# Designing an antibody against a fatty acid-binding protein

The target is a fatty acid-binding protein, Fh15-like, from Ptychodera flava, and the sequence used may be a single domain of it. The site spans a helical stretch and nearby loops. The binder is an antibody Fv, numbered sequentially along each chain. All structures and effects on binding here are a model's estimates, and none has been measured.

Target sequence: MAFVGKWNFDREENMKEFLVAAGAPASAASSIGRTRGSVEYSQAGNSCTIKTVSSEGTLERTFQFGKPFEMEIPGYGKKSMVVASNEGGKLVFRGSGADKITETREVQGDTMVVTLTKPGVDIAGKCFFSIETSRRRK

Starting design: VH: EVQLQQSGAELVKPGASVKLSCTSSGFTSDNFWMQWVKQRPEEGLEWIGRILIGINYIKYDPKFQGKATITVDTSSNTAYLQLNSLTSEDTALYYCTRLEFKFGSEYDYWGQGTLVTVSA VL: DIQMTQSPASLSASVGETVTITCRASGNEDSAVSWFQQKQGKSPQLLVYSTDDLADGVPSRFSGSGSGTQYSLKINSLQPEDFGTYYCQHFYNSPFTFGGGTKLEIK

Predicted starting complex, target first:
């Protein structure tokens, strides 16, 4: 799976704007920088584990494709039931219920792009991550 | 209570401009969308555009580009719709609406409408 | 830009009947639909958002459904207060275009 490995935060585009437009509390929108760090993917069969390391500590979650699980929407402070799927090589987390936020992850070369969208919100929030390389010298 | 109060009816000549207002009261959310909707007599609804309060992010339906300008004065909790180069096709009832996303739900609120009549 | 084709344009039904109003979207990528009721002389009111979520205070006899290009509003067990005009609205990305409306008359 193209996502397996460790990814370091590079930059974001419109993430605060997305959260504000989607109705996130002002405190949540102002705390976006606290989630900047690294994310590591691992996969065992139909199970995927995502480990996020930031200045606020380590969060690890495991899910199975096609099976609902609880996921906290970034910056929102509430958990929603989501289903993860592989859609054309993209990793898509579709929420249910009132939040209706969709998170899409896509690998583009050495970059992983995470995109947040919500119906009725014209702004997409994006985070860009770079693959961590352990190479020392050429 | 929450309220959207729109400015009074306007009688204007072709070619002129008009600026409509919509004042919010009783609301607690700082981040919301203010939208404008046109309804000609015995016609349906047409979405004009909206502005995100807090970030000042504006979108219009392409057919209203150049016709309509949406602005806001946050100090008075008032949104504005300016209509330029008025023609008889601009004779309509204009609604302001407020959209809030909170508690995982959508809430919309509508003003009473402002009638604009374009007459020679 | 997505256009919404709403049908029927008008509808007559008796109290207690069930009716369905439909909207067809001109495109099917990332679609979501809102539904509004407008009683004569009043501002529109939101009934359904995100295709199938009822707005606060809306009776459970109203329901929305659909996906892709086809969307429906169903009203079970019509009541006298349900007459008026109903509008669908494309509500995923701007422009948020409305359907042409359905005038519902109760016999």

The starting design, our first running best, meets target E17, V20, A21 and A22 with its heavy chain and target K100 with its light chain. Both chains share the target loop from K118 to I123.

## Mutant 1

Q: What does light-chain Y92K do in CDR-L3?

A: Predicted binding stays about level, and the swap is not kept. Lysine gives up the ring's contact with target P119 but retains the backbone hydrogen bond to target G120, which needs no particular side chain. The ring appears dispensable.

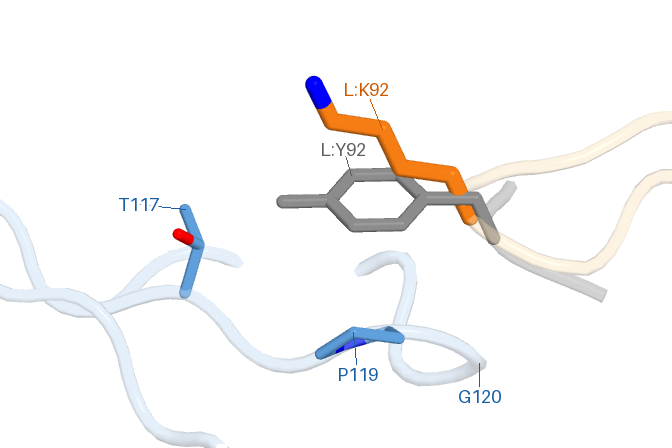
Light-chain Y92K near target T117, P119 and G120, with the old side chain gray, the new one orange and target residues blue. In every panel, a dashed line is a polar contact in that particular model; the discussion ignores those that don't recur across predictions.

## Mutant 2

Q: What happens with heavy-chain Y57G in CDR-H2 and light-chain A32L in CDR-L1?

A: The modelled interaction gets far weaker, with no reliable placement of the antibody. Glycine removes the ring lying against target I123, while leucine adds bulk where alanine meets target P119. Either a gap or crowding could be responsible.

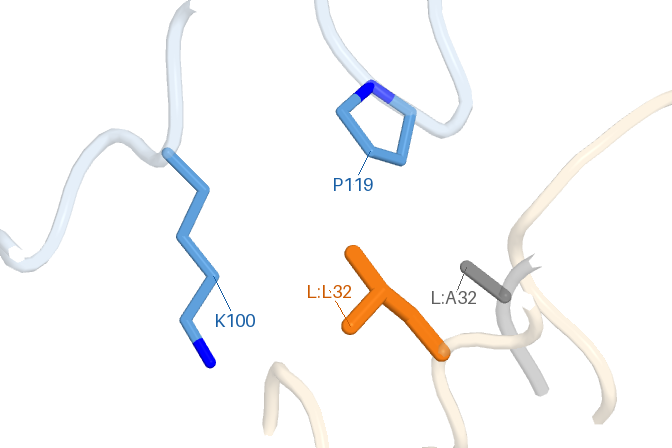
Light-chain A32L beside target K100 and P119.

## Mutant 3

Q: How do heavy-chain I55Q and K59T, both in CDR-H2, fare with light-chain Y92F?

A: This mutant badly underperforms in silico, and its position is uncertain. In the running best, heavy-chain I55 rests against target E17 and heavy-chain K59 grazes target D122. Since light-chain 92 tolerates lysine, suspicion falls on the lost hydrophobic surface or positive charge in the heavy chain.

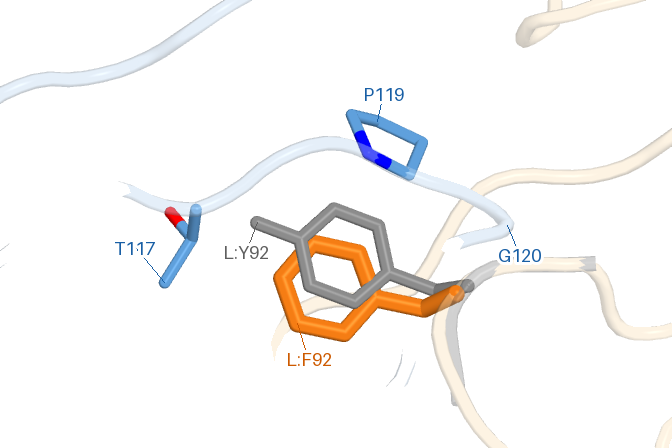
Light-chain Y92F near target T117, P119 and G120.

## Mutant 4

Q: Suppose we pair heavy-chain F103V in CDR-H3 with light-chain F91Y in CDR-L3?

A: The pair is predicted to diminish binding and is dropped. Valine meets target Y76 and K78, where phenylalanine only brushed K78. Tyrosine keeps the contacts with target G120 and adds P119. Elsewhere, light-chain S50 leaves target K100, but heavy-chain W33 and G104 gain contacts, so the interface does not readily explain the decline.

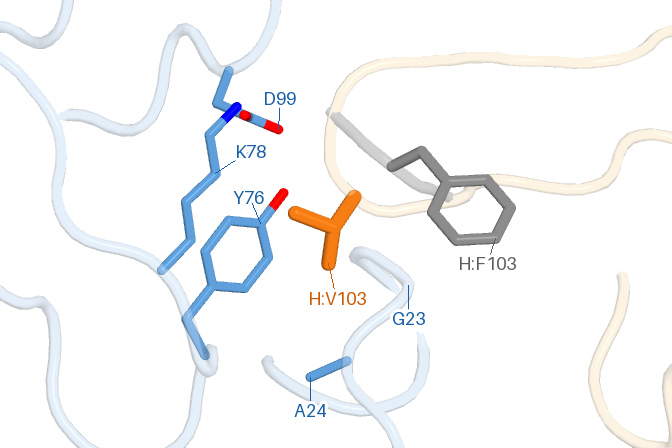
Heavy-chain F103V among target G23, A24, Y76, K78 and D99.

## Mutant 5

Q: What about heavy-chain L52T in CDR-H2 with heavy-chain S105A in CDR-H3?

A: By the model, this mutant is much less likely to bind, and no dependable complex emerges. Leucine covers target A21, whereas serine only skims target A98. Shorter, more polar threonine may suit that greasy patch poorly, though neither swap is tested alone.

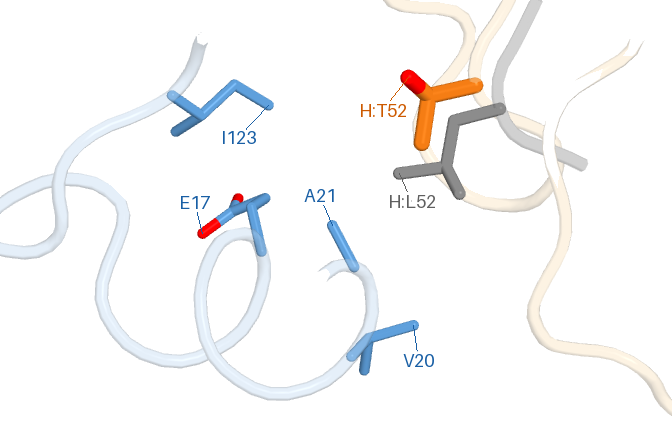
Heavy-chain L52T near target E17, V20, A21 and I123.

## Mutant 6

Q: What comes of heavy-chain W33Y, R50Q and F101N, one in each CDR?

A: The modelled interaction gets weaker, so the running best stands. Tyrosine keeps tryptophan's hydrogen bond to the target A21 backbone but loses its nonpolar contact. Neutral glutamine forfeits arginine's salt bridge to target D122 and hydrogen bond to G120. Asparagine bonds to the A21 backbone but abandons the ring's contacts with target A22, K118 and V121. The new polar bonding seemingly cannot repay these losses.

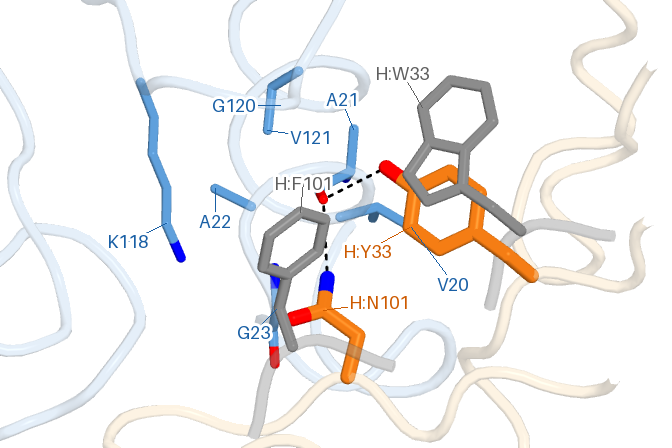
Heavy-chain F101N and W33Y near target A21, A22, K118, G120 and V121.

## Mutant 7

Q: How does heavy-chain S105T fare by itself?

A: It performs about the same in silico and is not kept. Threonine, like serine, only grazes target A98, so its extra methyl group probably has little to do.

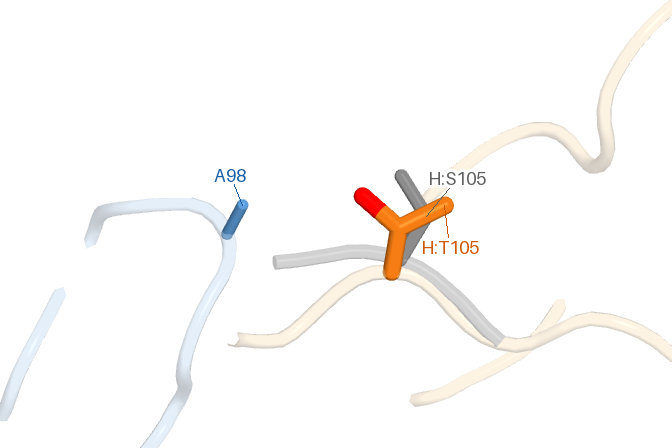
Heavy-chain S105T beside target A98.

## Mutant 8

Q: What is the effect of heavy-chain D108Y in CDR-H3?

A: It is predicted to boost binding and becomes the running best. Neither side chain holds a contact with the target, and light-chain D52 even loses its salt bridge to target K100. The contacts leave the gain unexplained, though replacing an acid with a ring might alter how the loop sits.

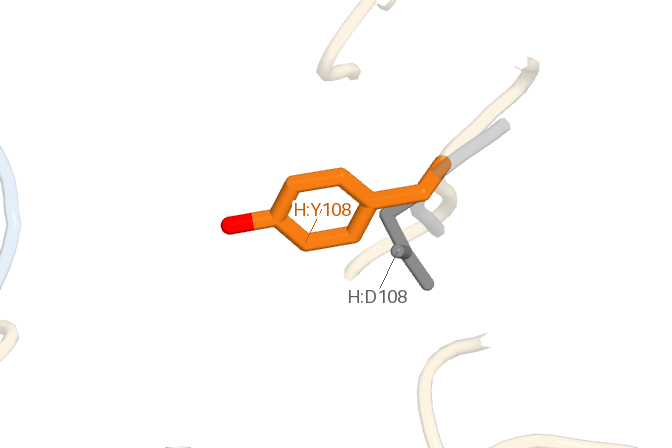
Heavy-chain D108Y, with no target residue close enough to be drawn.

## Mutant 9

Q: Where do heavy-chain W33L and F103Y take us, together with light-chain F91Y?

A: The modelled interaction gets much weaker, and the antibody cannot be placed with confidence. Leucine cannot donate tryptophan's hydrogen bond to target A21, one plausible cause. The other swaps add hydroxyls, at heavy-chain 103, currently clear of the target, and at light-chain 91, against target G120.

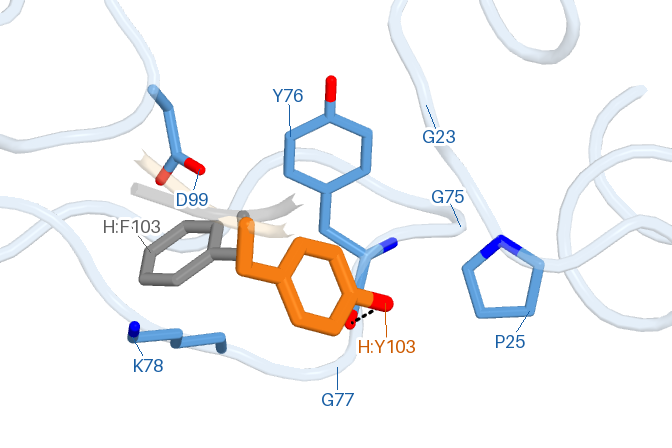
Heavy-chain F103Y near target P25, Y76, K78 and D99.

## Mutant 10

Q: And heavy-chain Y57W with light-chain F91I?

A: These swaps are predicted to diminish binding sharply, leaving no trustworthy complex. In the running best, the tyrosine touches target I123 and bonds to the D122 backbone, while the phenylalanine lies against target G120. Bulkier tryptophan or branched isoleucine may fit that loop poorly.

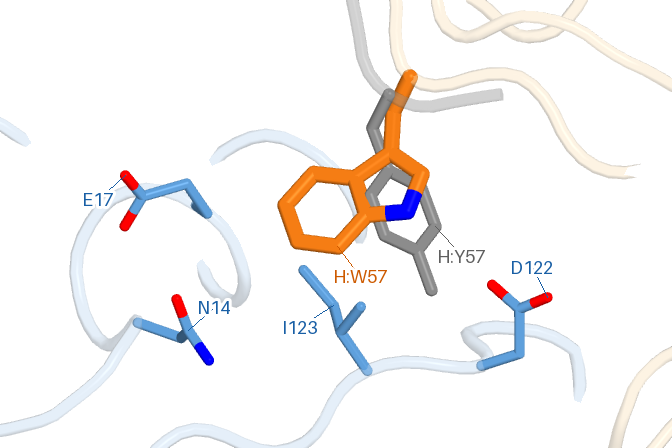
Heavy-chain Y57W near target N14, E17, D122 and I123.

## Mutant 11

Q: What if heavy-chain W33Y joins light-chain D53Q, in CDR-L2, and light-chain Y92K?

A: The mutant outperforms the running best in silico and replaces it. Tyrosine and lysine preserve the hydrogen bonds to target A21 and G120, respectively, while shedding nonpolar contacts. Glutamine trades aspartate's salt bridge with target K100 for contact with target G97 and A98.

Nearby, light-chain Y49 reaches target A98, heavy-chain G104 bonds to target D99, and light-chain D30 pairs with target R94. This broader footprint may outweigh the losses, including heavy-chain Y57's bond to target D122, but no single swap can be credited.

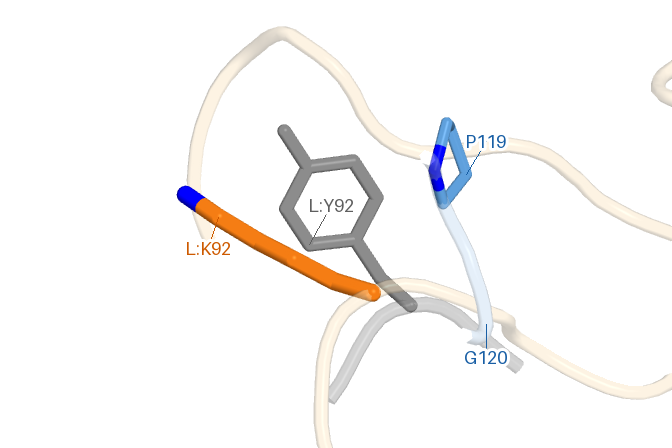
Light-chain Y92K beside target P119 and G120.

## Mutant 12

Q: What does heavy-chain Y33F do on its own?

A: The mutant is less likely to bind, by the model, so tyrosine stays. Removing just the hydroxyl erases the hydrogen bond to the target A21 backbone and leaves the ring skimming target A21 and G120. Light-chain S94 also loses its hold on target D122. A hydrogen-bond donor here appears to help seat the antibody.

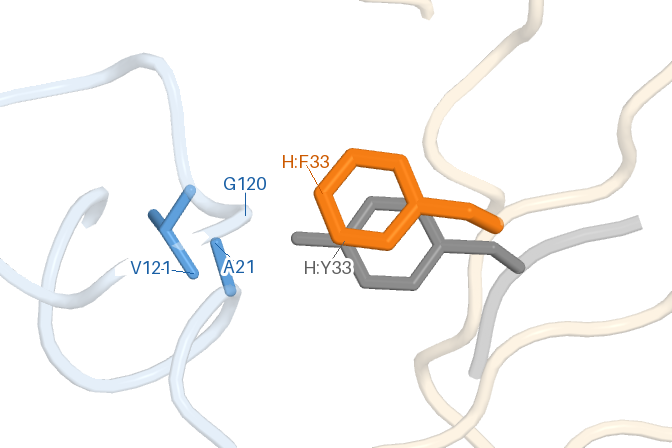
Heavy-chain Y33F near target A21, G120 and V121.

## Mutant 13

Q: How do heavy-chain F32Y in CDR-H1, heavy-chain Y57R and light-chain D30E in CDR-L1 fare together?

A: They underperform in silico and are set aside. Heavy-chain 32 stays off the target, and arginine still touches target I123. Glutamate loses aspartate's salt bridge to target R94 despite having the same charge, so side-chain length may matter.

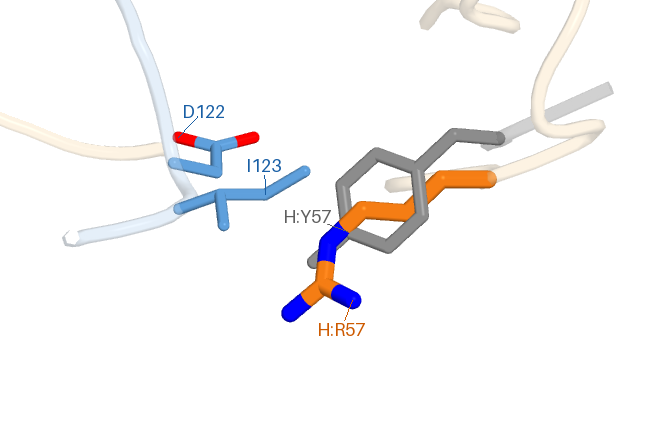
Heavy-chain Y57R beside target D122 and I123.

## Mutant 14

Q: What follows from heavy-chain Y57L with light-chain S31T in CDR-L1?

A: The modelled interaction gets weaker, and neither swap is kept. Leucine still meets target I123, but threonine loses serine's faint touch on target P119. Heavy-chain F101 also leaves target A22, and light-chain S94 loses its side-chain bond to target D122, suggesting a small shift across the interface.

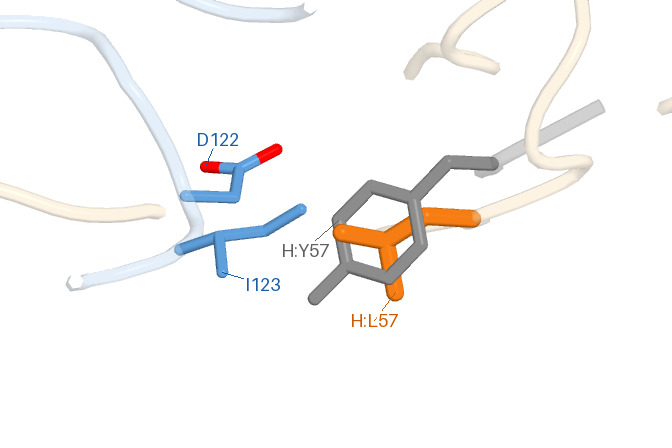
Heavy-chain Y57L beside target D122 and I123.

## Mutant 15

Q: What about light-chain D52T in CDR-L2 and light-chain S94Y in CDR-L3?

A: The model finds this mutant far less likely to bind and offers no credible placement. Threonine cannot form aspartate's salt bridge to target K100, which is present again in the running best. Tyrosine may be too large where serine bonds to target D122 through backbone and side chain.

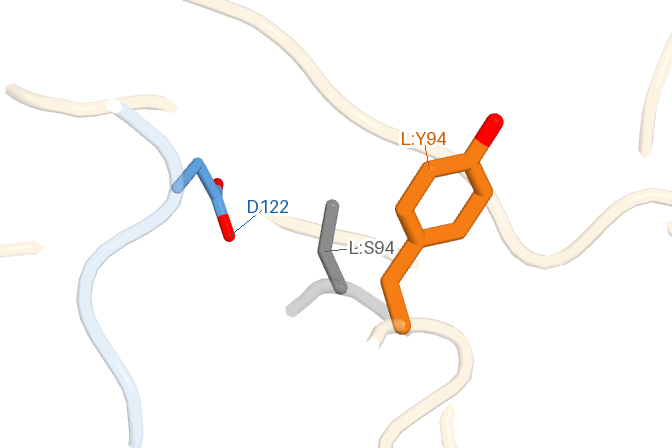
Light-chain S94Y beside target D122.

## Mutant 16

Q: What happens with heavy-chain N31A in CDR-H1 and heavy-chain F103P?

A: The pair is predicted to boost binding and becomes the running best. Alanine loosens asparagine's contact with target V20. Proline keeps phenylalanine's current contacts with target Y76 and K78 and exchanges D99 for P25. It may also stiffen CDR-H3 helpfully, but the two swaps cannot be separated.

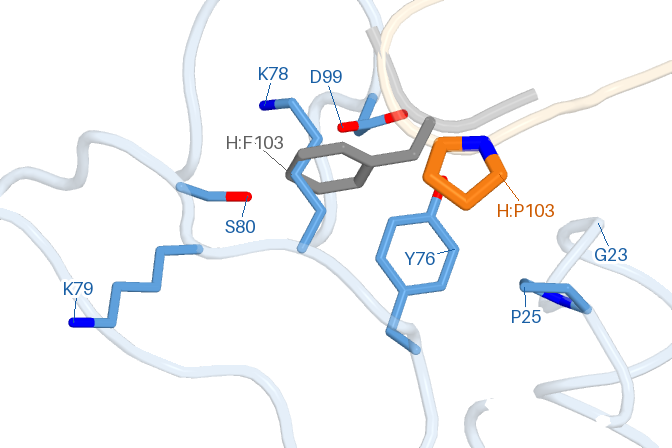
Heavy-chain F103P among target P25, Y76, K78 and D99.

## What this target wants from a binder

The overall best is mutant 16, carrying heavy-chain N31A, W33Y, F103P and D108Y with light-chain D53Q and Y92K. It far outperforms the start in silico, with a confidently modelled interface.

Final design: VH: EVQLQQSGAELVKPGASVKLSCTSSGFTSDAFYMQWVKQRPEEGLEWIGRILIGINYIKYDPKFQGKATITVDTSSNTAYLQLNSLTSEDTALYYCTRLEFKPGSEYYYWGQGTLVTVSA VL: DIQMTQSPASLSASVGETVTITCRASGNEDSAVSWFQQKQGKSPQLLVYSTDQLADGVPSRFSGSGSGTQYSLKINSLQPEDFGTYYCQHFKNSPFTFGGGTKLEIK

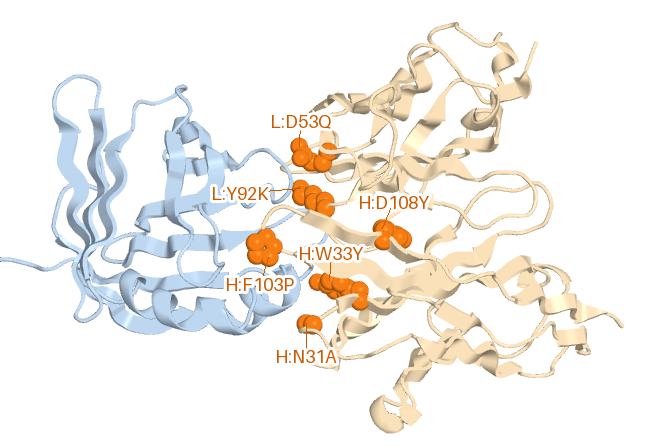
The final complex, with the target pale blue, the binder pale orange and side chains that differ from the start as orange spheres.

Around the target helix, the predictions favor a hydrogen-bond donor at heavy-chain 33 for the A21 backbone, surrounded by hydrophobic heavy-chain L52, I55 and F101. Compact heavy-chain P103 fits beside target P25, Y76 and K78.

Along the target loop from K118 to I123, they favor positive heavy-chain R50 and small, polar light-chain S94 for D122, aromatic heavy-chain Y57 for I123, and light-chain A32, F91 and F96 against P119 and G120. Light-chain 92 works through its backbone and accepts lysine.

At the edge, the favored design pairs acidic light-chain D30 and D52 with target R94 and K100, and sets neutral light-chain Q53 against target G97 and A98. Tyrosine is preferred to aspartate at heavy-chain 108 without direct contact.

The predictions argue against removing the donor at heavy-chain 33. They also discourage replacing heavy-chain Y57 or light-chain F91, enlarging light-chain A32 or S94, and making the hydrophobic core polar, though those warnings rest on combined swaps.